Interface edits in a minibinder against Paenibacillus thioredoxin

The target is thioredoxin from Paenibacillus: MPIVELTDATFEEHIRKHPIVLVEFWAPWCKPCTAMTPVMEQLAAEAGGRASIAACNADVNFVAAVRYQLQGIPSLMVFKEGREFARKVGTQPLSVLLGMIESAHEADF

The starting design is a 94-residue minibinder: DILIIIYAILIFIQFFIEKGENEGEGPLSAEQFRERMKSAIDRIVEENGLSDEEKREAERISDELIEEVVRGASSHAEQAERVLRLMRAVRRLQ

Predicted starting complex, target first:
């Protein structure tokens, strides 16, 4: 499934519409973010049926960056039923992201 | 909420540091931050519906945060560490 691009206008509706969403916050000037491109593509291929996989350019969508109080990019956040469930700052391997999604599936709300 | 405004300012400062580092610039001076922050503050004002009085306070806060980030810092890494320290402090107040 394709990676969903989120904007300040679409972010809140998307995380409420989908039970589990994993969002990468990135920016064009962020060199470490390029390492995440293949990881995010693999994640979408392997987990796209269990979570919505999304990306948000924090350079132009700073309302979302402020609302969720980013402390650096890339940031990987999992939302469950419209609420932040977990986050990691910095590049992450695929196994960590898959584990975050699985943890969100197992959590009671 | 004033904490939201403080954090917004810190986000912009962080992005200016990271962008400058990635583009091969030296660490920014206080004057360079203030210049770039002008448009950032206008965006913060518009997005949060700030009054003229609240805008002036945001500008004062921005100048103070810039000084904290720049004072004695000789590298992007030192400036970035100061931003992260300030962000953690704001987060603890919430």
């Amino acid at each position: 499934m394709p990676i969903v691009e989120l904007t300040d206008a679409t972010f809140e509706e998307h995380i409420r519409k989908h039970p589990i969403v994993l969002v990468e916050f990135w920016a064009p000037w962020c060199k470490p973010c390029t390492a995440m491109t293949p990881v995010m593509e693999q994640l979408a291929a392997e987990a796209g049926g269990r979570a919505s996989i999304a990306a948000c350019n924090a350079d132009v969508n700073f309302v979302a960056a402020v609302r969720y109080q980013l402390q650096g990019i890339p940031s990987l956040m999992v939302f469950k039923e419209g609420r932040e469930f977990a986050r990691k700052v910095g590049t992450q391997p695929l196994s960590v992201l898959l584990g975050m999604i699985e943890s969100a599936h197992e959590a009671d709300f | 909420d004033i904490l939201i405004i403080i954090y917004a300012i810190l986000i912009f400062i962080q992005f200016f540091i990271e962008k400058g580092e990635n583009e091969g610039e030296g660490p920014l001076s206080a004057e360079q931050f203030r210049e770039r922050m002008k448009s950032a503050i206008d965006r913060i004002v518009e997005e949060n519906g700030l009054s003229d009085e609240e805008k002036r306070e945001a500008e004062r806060i921005s100048d103070e945060l810039i000084e904290e980030v720049v004072r004695g810092a000789s590298s992007h890494a030192e400036q970035a560490e100061r931003v992260l320290r300030l962000m953690r402090a704001v987060r603890r107040l919430q």

However plausible they look, the structures and binding effects described here are computed, not measured.

The first candidate is I11M, in the binder's first helix, where I11 rests against target L70. Computed binding goes down. The complex cannot be placed reliably, so there are no new contacts to interpret, although methionine's flexibility may be a liability. The starting sequence remains the working design.

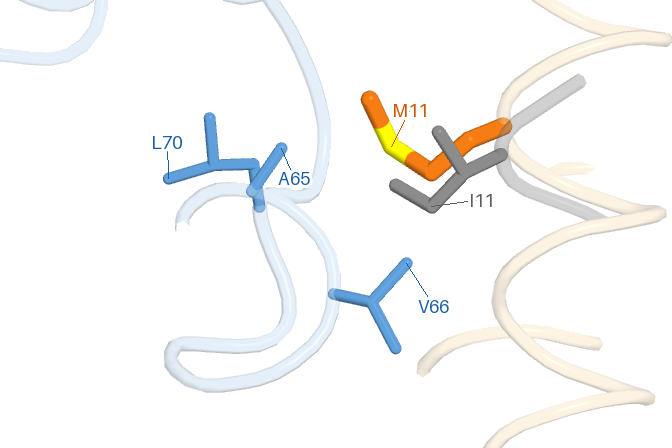
I11M beside target A65, V66 and L70, with the old side chain in gray, the new one in orange and target residues in blue. Dashes in these pictures mark polar contacts in a single prediction; some don't hold up in repeat predictions, and the text doesn't count them.

I11L replaces the same isoleucine, next to target L70, with its isomer. This is predicted to improve binding greatly, and it becomes the working design. Leucine reaches target F62, A65 and V66 as well as L70. Branching farther from the backbone probably suits both the helix and the shape of this hydrophobic patch.

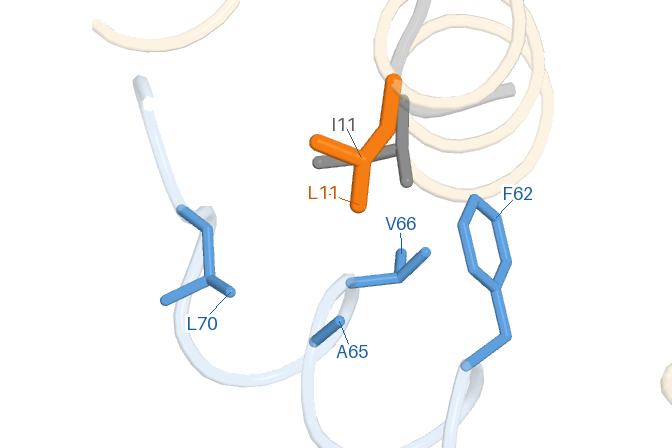
I11L with target F62, A65, V66 and L70.

In the second helix, E47D shortens a glutamate that touches target V63 and lies near the similarly charged target D8. Computed binding is about the same, and the edit is not kept. Aspartate holds the V63 contact without approaching D8, which suggests that the repulsion costs little.

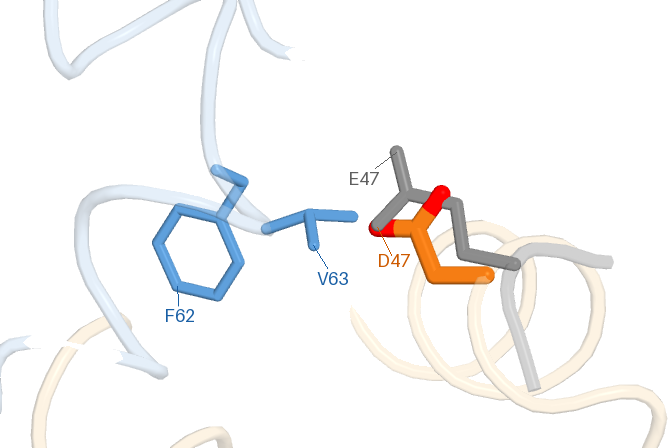
E47D with target F62 and V63.

Q14L removes a first-helix glutamine that hydrogen-bonds to the backbone of target Q71. The edit is predicted to stabilize the complex and joins the working design. Leucine now lies against Q71, while binder N22 and R91 lose hydrogen bonds to the backbone of target W29 and Q69, respectively. Nonpolar contact here appears to outweigh the lost bonds.

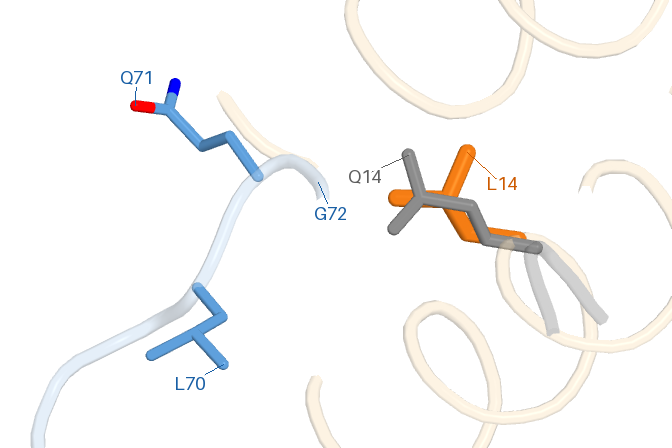
Q14L with target L70, Q71 and G72.

Y7R/L11M/E23N alters three first-helix residues. Y7 leans on target Q69 and hydrogen-bonds to the backbone of Q69 and L70, L11 fills the hydrophobic patch, and E23 grazes target W29. The predicted effect is strongly negative, and the candidate is dropped. No dependable bound arrangement emerges. Methionine at 11 is a suspect given its earlier result, but the edits cannot be separated.

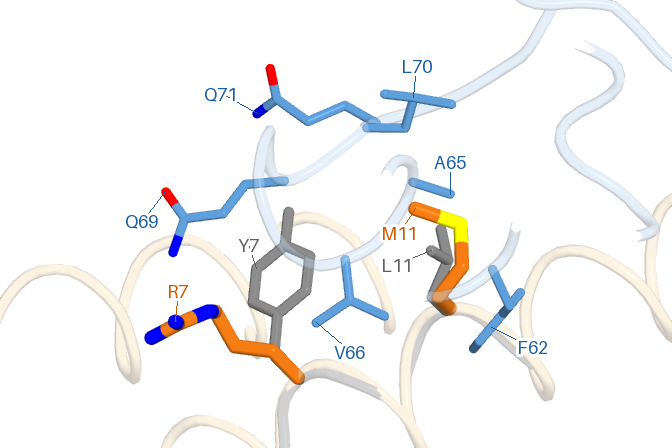
L11M and Y7R laid onto the earlier design's pose, with target F62, A65, V66, Q69, L70 and Q71.

Y7S alone takes away the tyrosine that engages target Q69 and L70. Computed binding goes down sharply, so Y7 stays. Serine makes no lasting contact with the target, and binder L11 and F15 lose touch with target F62. Its hydroxyl presumably sits too close to the helix to reach the loop that tyrosine holds.

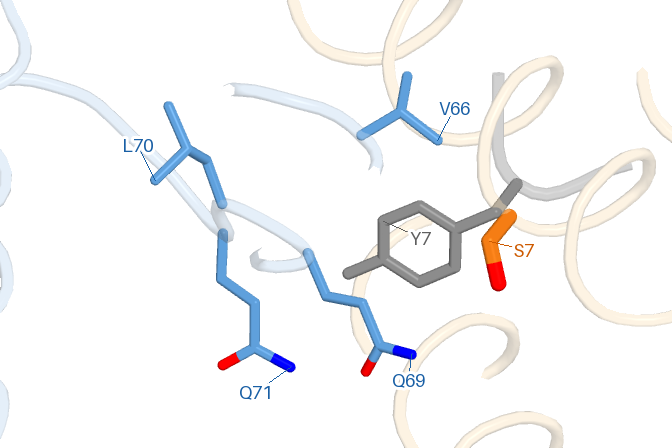
Y7S with target V66, Q69, L70 and Q71.

I4G removes a first-helix side chain that only brushes target V66. The edit is predicted to impair binding and is set aside. Glycine has the same marginal contact, so the interface does not explain the loss. It may instead loosen the helix or the binder's own packing.

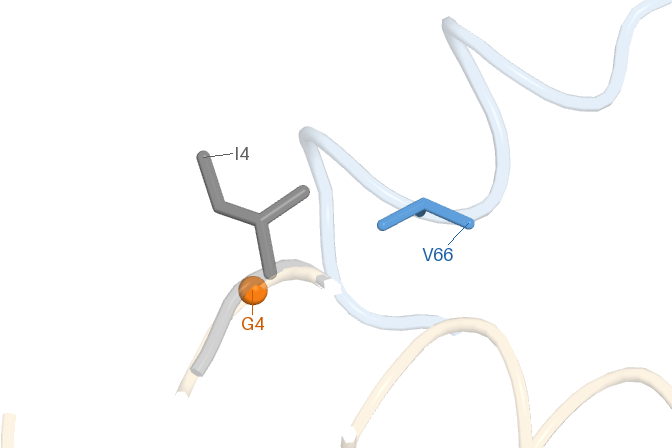
I4G with target V66.

E47K reverses the charge of the binder residue lying against target V63. The predicted effect is neutral, and E47 remains. Lysine touches target F62 as well as V63, and binder R43 also meets F62, while binder L11 and F15 lose it. These shifts may cancel out.

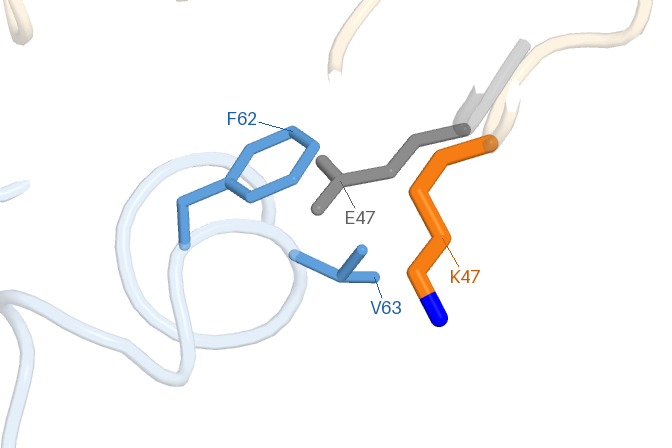
E47K with target F62 and V63.

F15L replaces a first-helix ring that contacts target W29, A58, F62 and I73. Computed binding hardly moves, leaving the working design unchanged. Leucine retains only W29, but binder E18 gains a hydrogen bond to the backbone of target I73, and binder N22 gains one to the backbone of target K31 along with a W29 contact. These may compensate for the missing ring.

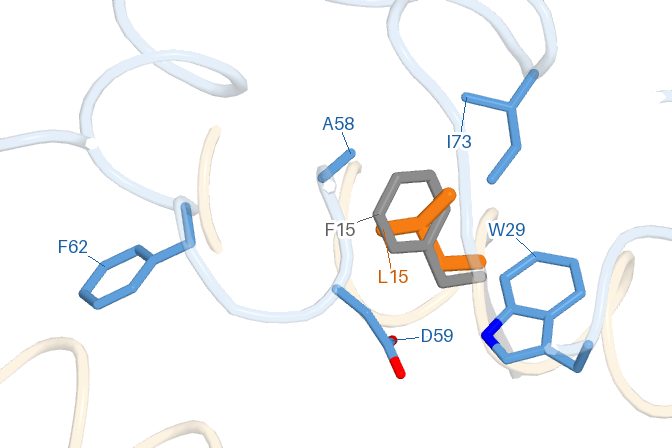
F15L with target W29, A58, D59, F62 and I73.

Y7S/L11I/N22Y changes the tyrosine at target Q69 and L70, the leucine in the hydrophobic patch, and a first-helix asparagine that touches target K31. The combination is predicted to destabilize the complex severely and is not carried forward. S7 only skims the target, I11 holds just target A65 and V66, and Y22 covers target W29, C30 and P32. The earlier single edits at 7 and 11 could account for the loss, leaving the effect of Y22 unknown.

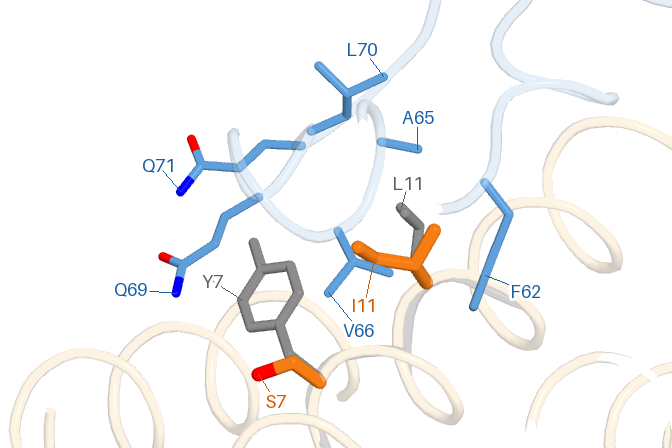
L11I and Y7S with target F62, A65, V66, Q69, L70 and Q71.

N22S shrinks that asparagine, which both rests on target K31 and hydrogen-bonds to it through the binder backbone. Predicted binding is essentially unchanged, and N22 stays. Serine keeps the backbone bond and trades the K31 packing for a hydrogen bond to the backbone of target W29. Either small polar residue seems to serve.

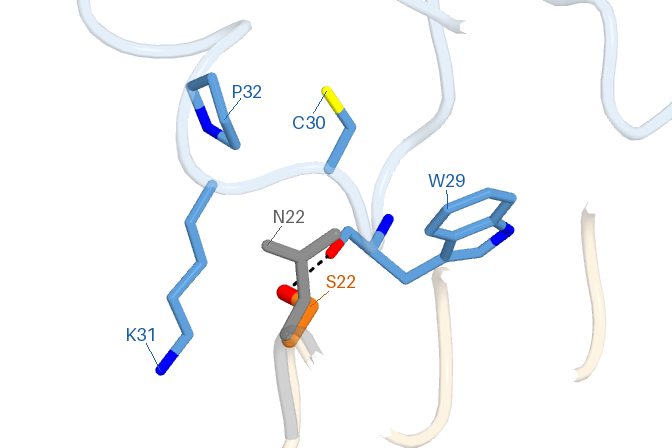
N22S with target W29, C30, K31 and P32.

L11M/F12S/L14Q edits the middle of the first helix, where L11 sits in the hydrophobic patch, F12 meets target F62 and L14 meets target Q71. Computed binding goes down steeply, and the candidate is discarded. The model finds no trustworthy placement. Losing two nonpolar side chains probably adds to the cost of methionine, although the share of F12S is not isolated.

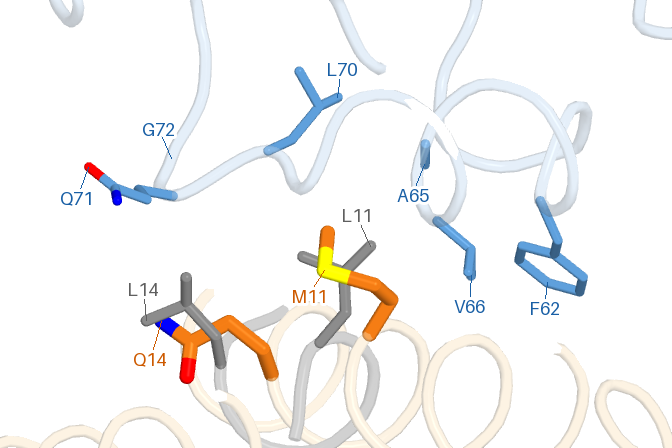
L11M and L14Q with target F62, A65, V66, L70, Q71 and G72.

F12W enlarges the binder ring beside target F62. It is predicted neither to improve nor to impair binding, so F12 is retained. Tryptophan touches the same residue, and its extra surface apparently finds nothing more to cover.

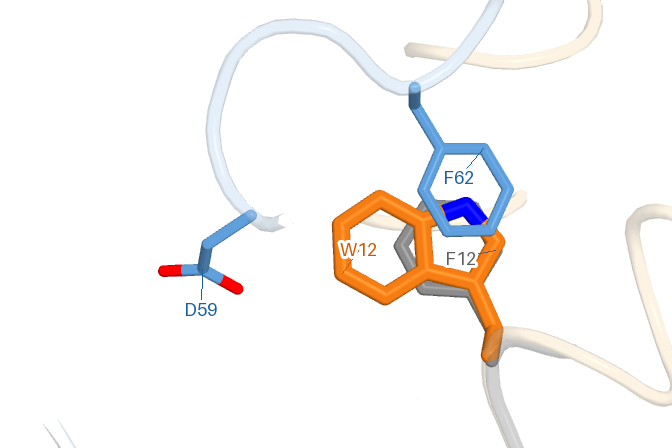
F12W with target D59 and F62.

L14I moves the branch point of the side chain lying against target Q71. The predicted effect is large and negative, and L14 stays. Isoleucine scarcely reaches Q71. Branching at the beta carbon, next to the backbone, probably denies it the reach that both leucine and glutamine have here.

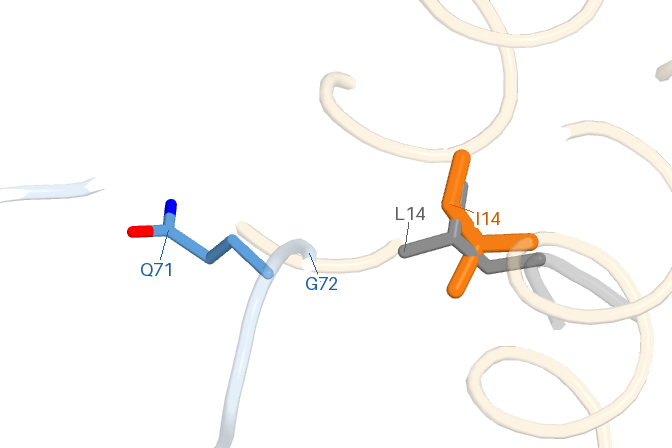
L14I with target Q71 and G72.

F15I puts isoleucine in place of the ring spanning target W29, A58, F62 and I73. This is predicted to impair binding greatly and is rejected. I15 keeps W29 and F62, and binder R43 loses a hydrogen bond to the backbone of target D59. Since leucine is tolerated with a narrower footprint, beta branching is a likelier cause than loss of the ring.

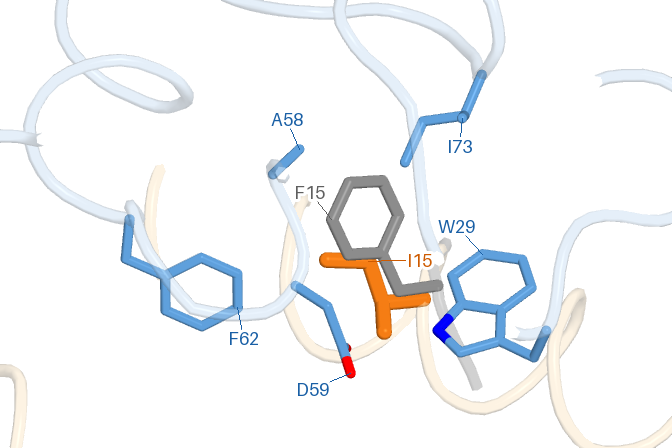
F15I with target W29, A58, D59, F62 and I73.

F15L/E18Q/N48F changes that same ring, a first-helix glutamate against target W29, and a second-helix asparagine with no consistent target contact. Computed binding goes up, and all three edits enter the working design. L15 touches target W29 and I73, Q18 keeps W29 and hydrogen-bonds to the I73 backbone, and F48 reaches target V63 and V66. Binder A8 also gains target F62. Wider hydrophobic coverage is a plausible reason. F15L is neutral alone, but neither of the other edits is isolated, so the credit belongs to the set.

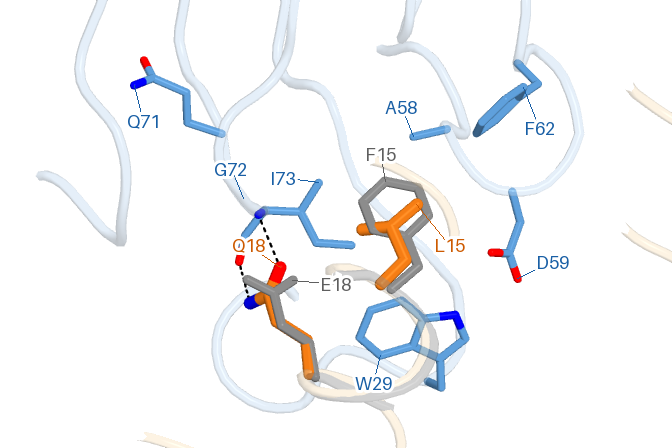
F15L and E18Q with target W29, A58, D59, F62, Q71, G72 and I73.

A8L enlarges a first-helix alanine that contacts target F62 and V66. The edit is predicted to destabilize the complex substantially, so A8 remains. Leucine touches the same residues, but binder L11 loses F62 and binder F48 loses V66. Although other contacts form, the added bulk seems to push these neighbors off the patch.

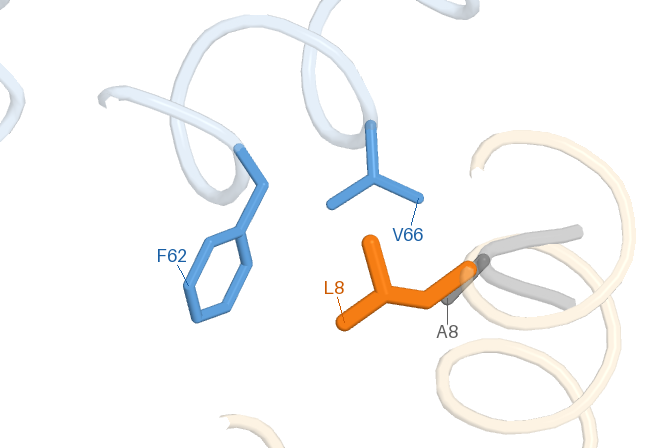
A8L with target F62 and V66.

L15V/N22Y/E47M replaces the leucine on target W29 and I73, the asparagine on target W29 and K31, and the glutamate on target V63 near D8. The predicted effect is negative, and the working design stands. V15 loses I73, Y22 spreads over target W29 through P32 but gives up the bond to the K31 backbone, and M47 adds target F62 as binder A8 loses it. A penalty for beta-branched valine would agree with F15I, though no single edit can be blamed.

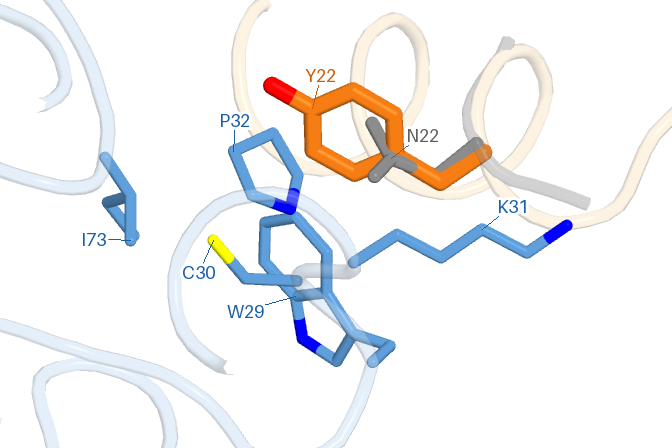
N22Y with target W29, C30, K31, P32 and I73.

The best design overall carries I11L/Q14L/F15L/E18Q/N48F. Its interface is modelled with confidence, and its computed binding is far above that of the start.

Its sequence is: DILIIIYAILLFILLFIQKGENEGEGPLSAEQFRERMKSAIDRIVEEFGLSDEEKREAERISDELIEEVVRGASSHAEQAERVLRLMRAVRRLQ

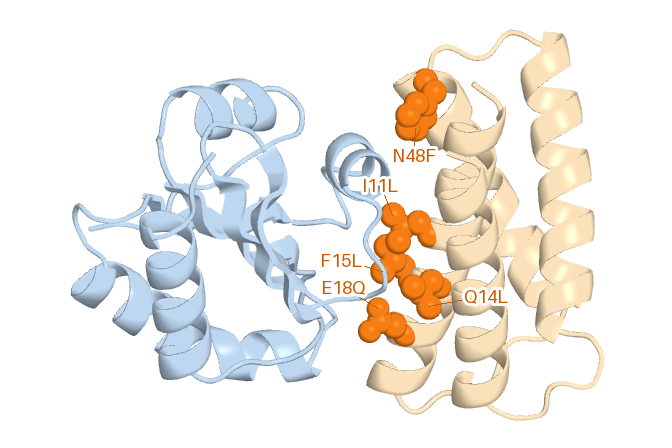
The whole final complex, with the target in pale blue, the binder in pale orange and side chains that differ from the start as orange spheres.

The predictions favor a binder whose first helix covers the target's hydrophobic patch of F62, A65, V66 and L70 and hydrogen-bonds to the loop backbone alongside it. The clearest preferences on the binder are tyrosine at 7 to reach target Q69 and L70, leucine at 11 to fill the patch, leucine at 14 against target Q71, and a small residue such as alanine at 8. Leucine at 15 and glutamine at 18, by target W29 and I73, are favored as a set with phenylalanine at 48 over target V63 and V66.

There is predicted latitude at binder position 12 for phenylalanine or tryptophan, at 22 for asparagine or serine, and at 47 for either charge. The predictions argue against glycine at 4, serine at 7, bulk at 8 and methionine at 11. Most consistently, they prefer leucine to beta-branched isoleucine at 11, 14 and 15, which suggests that this surface selects nonpolar side chains by shape as well as by size.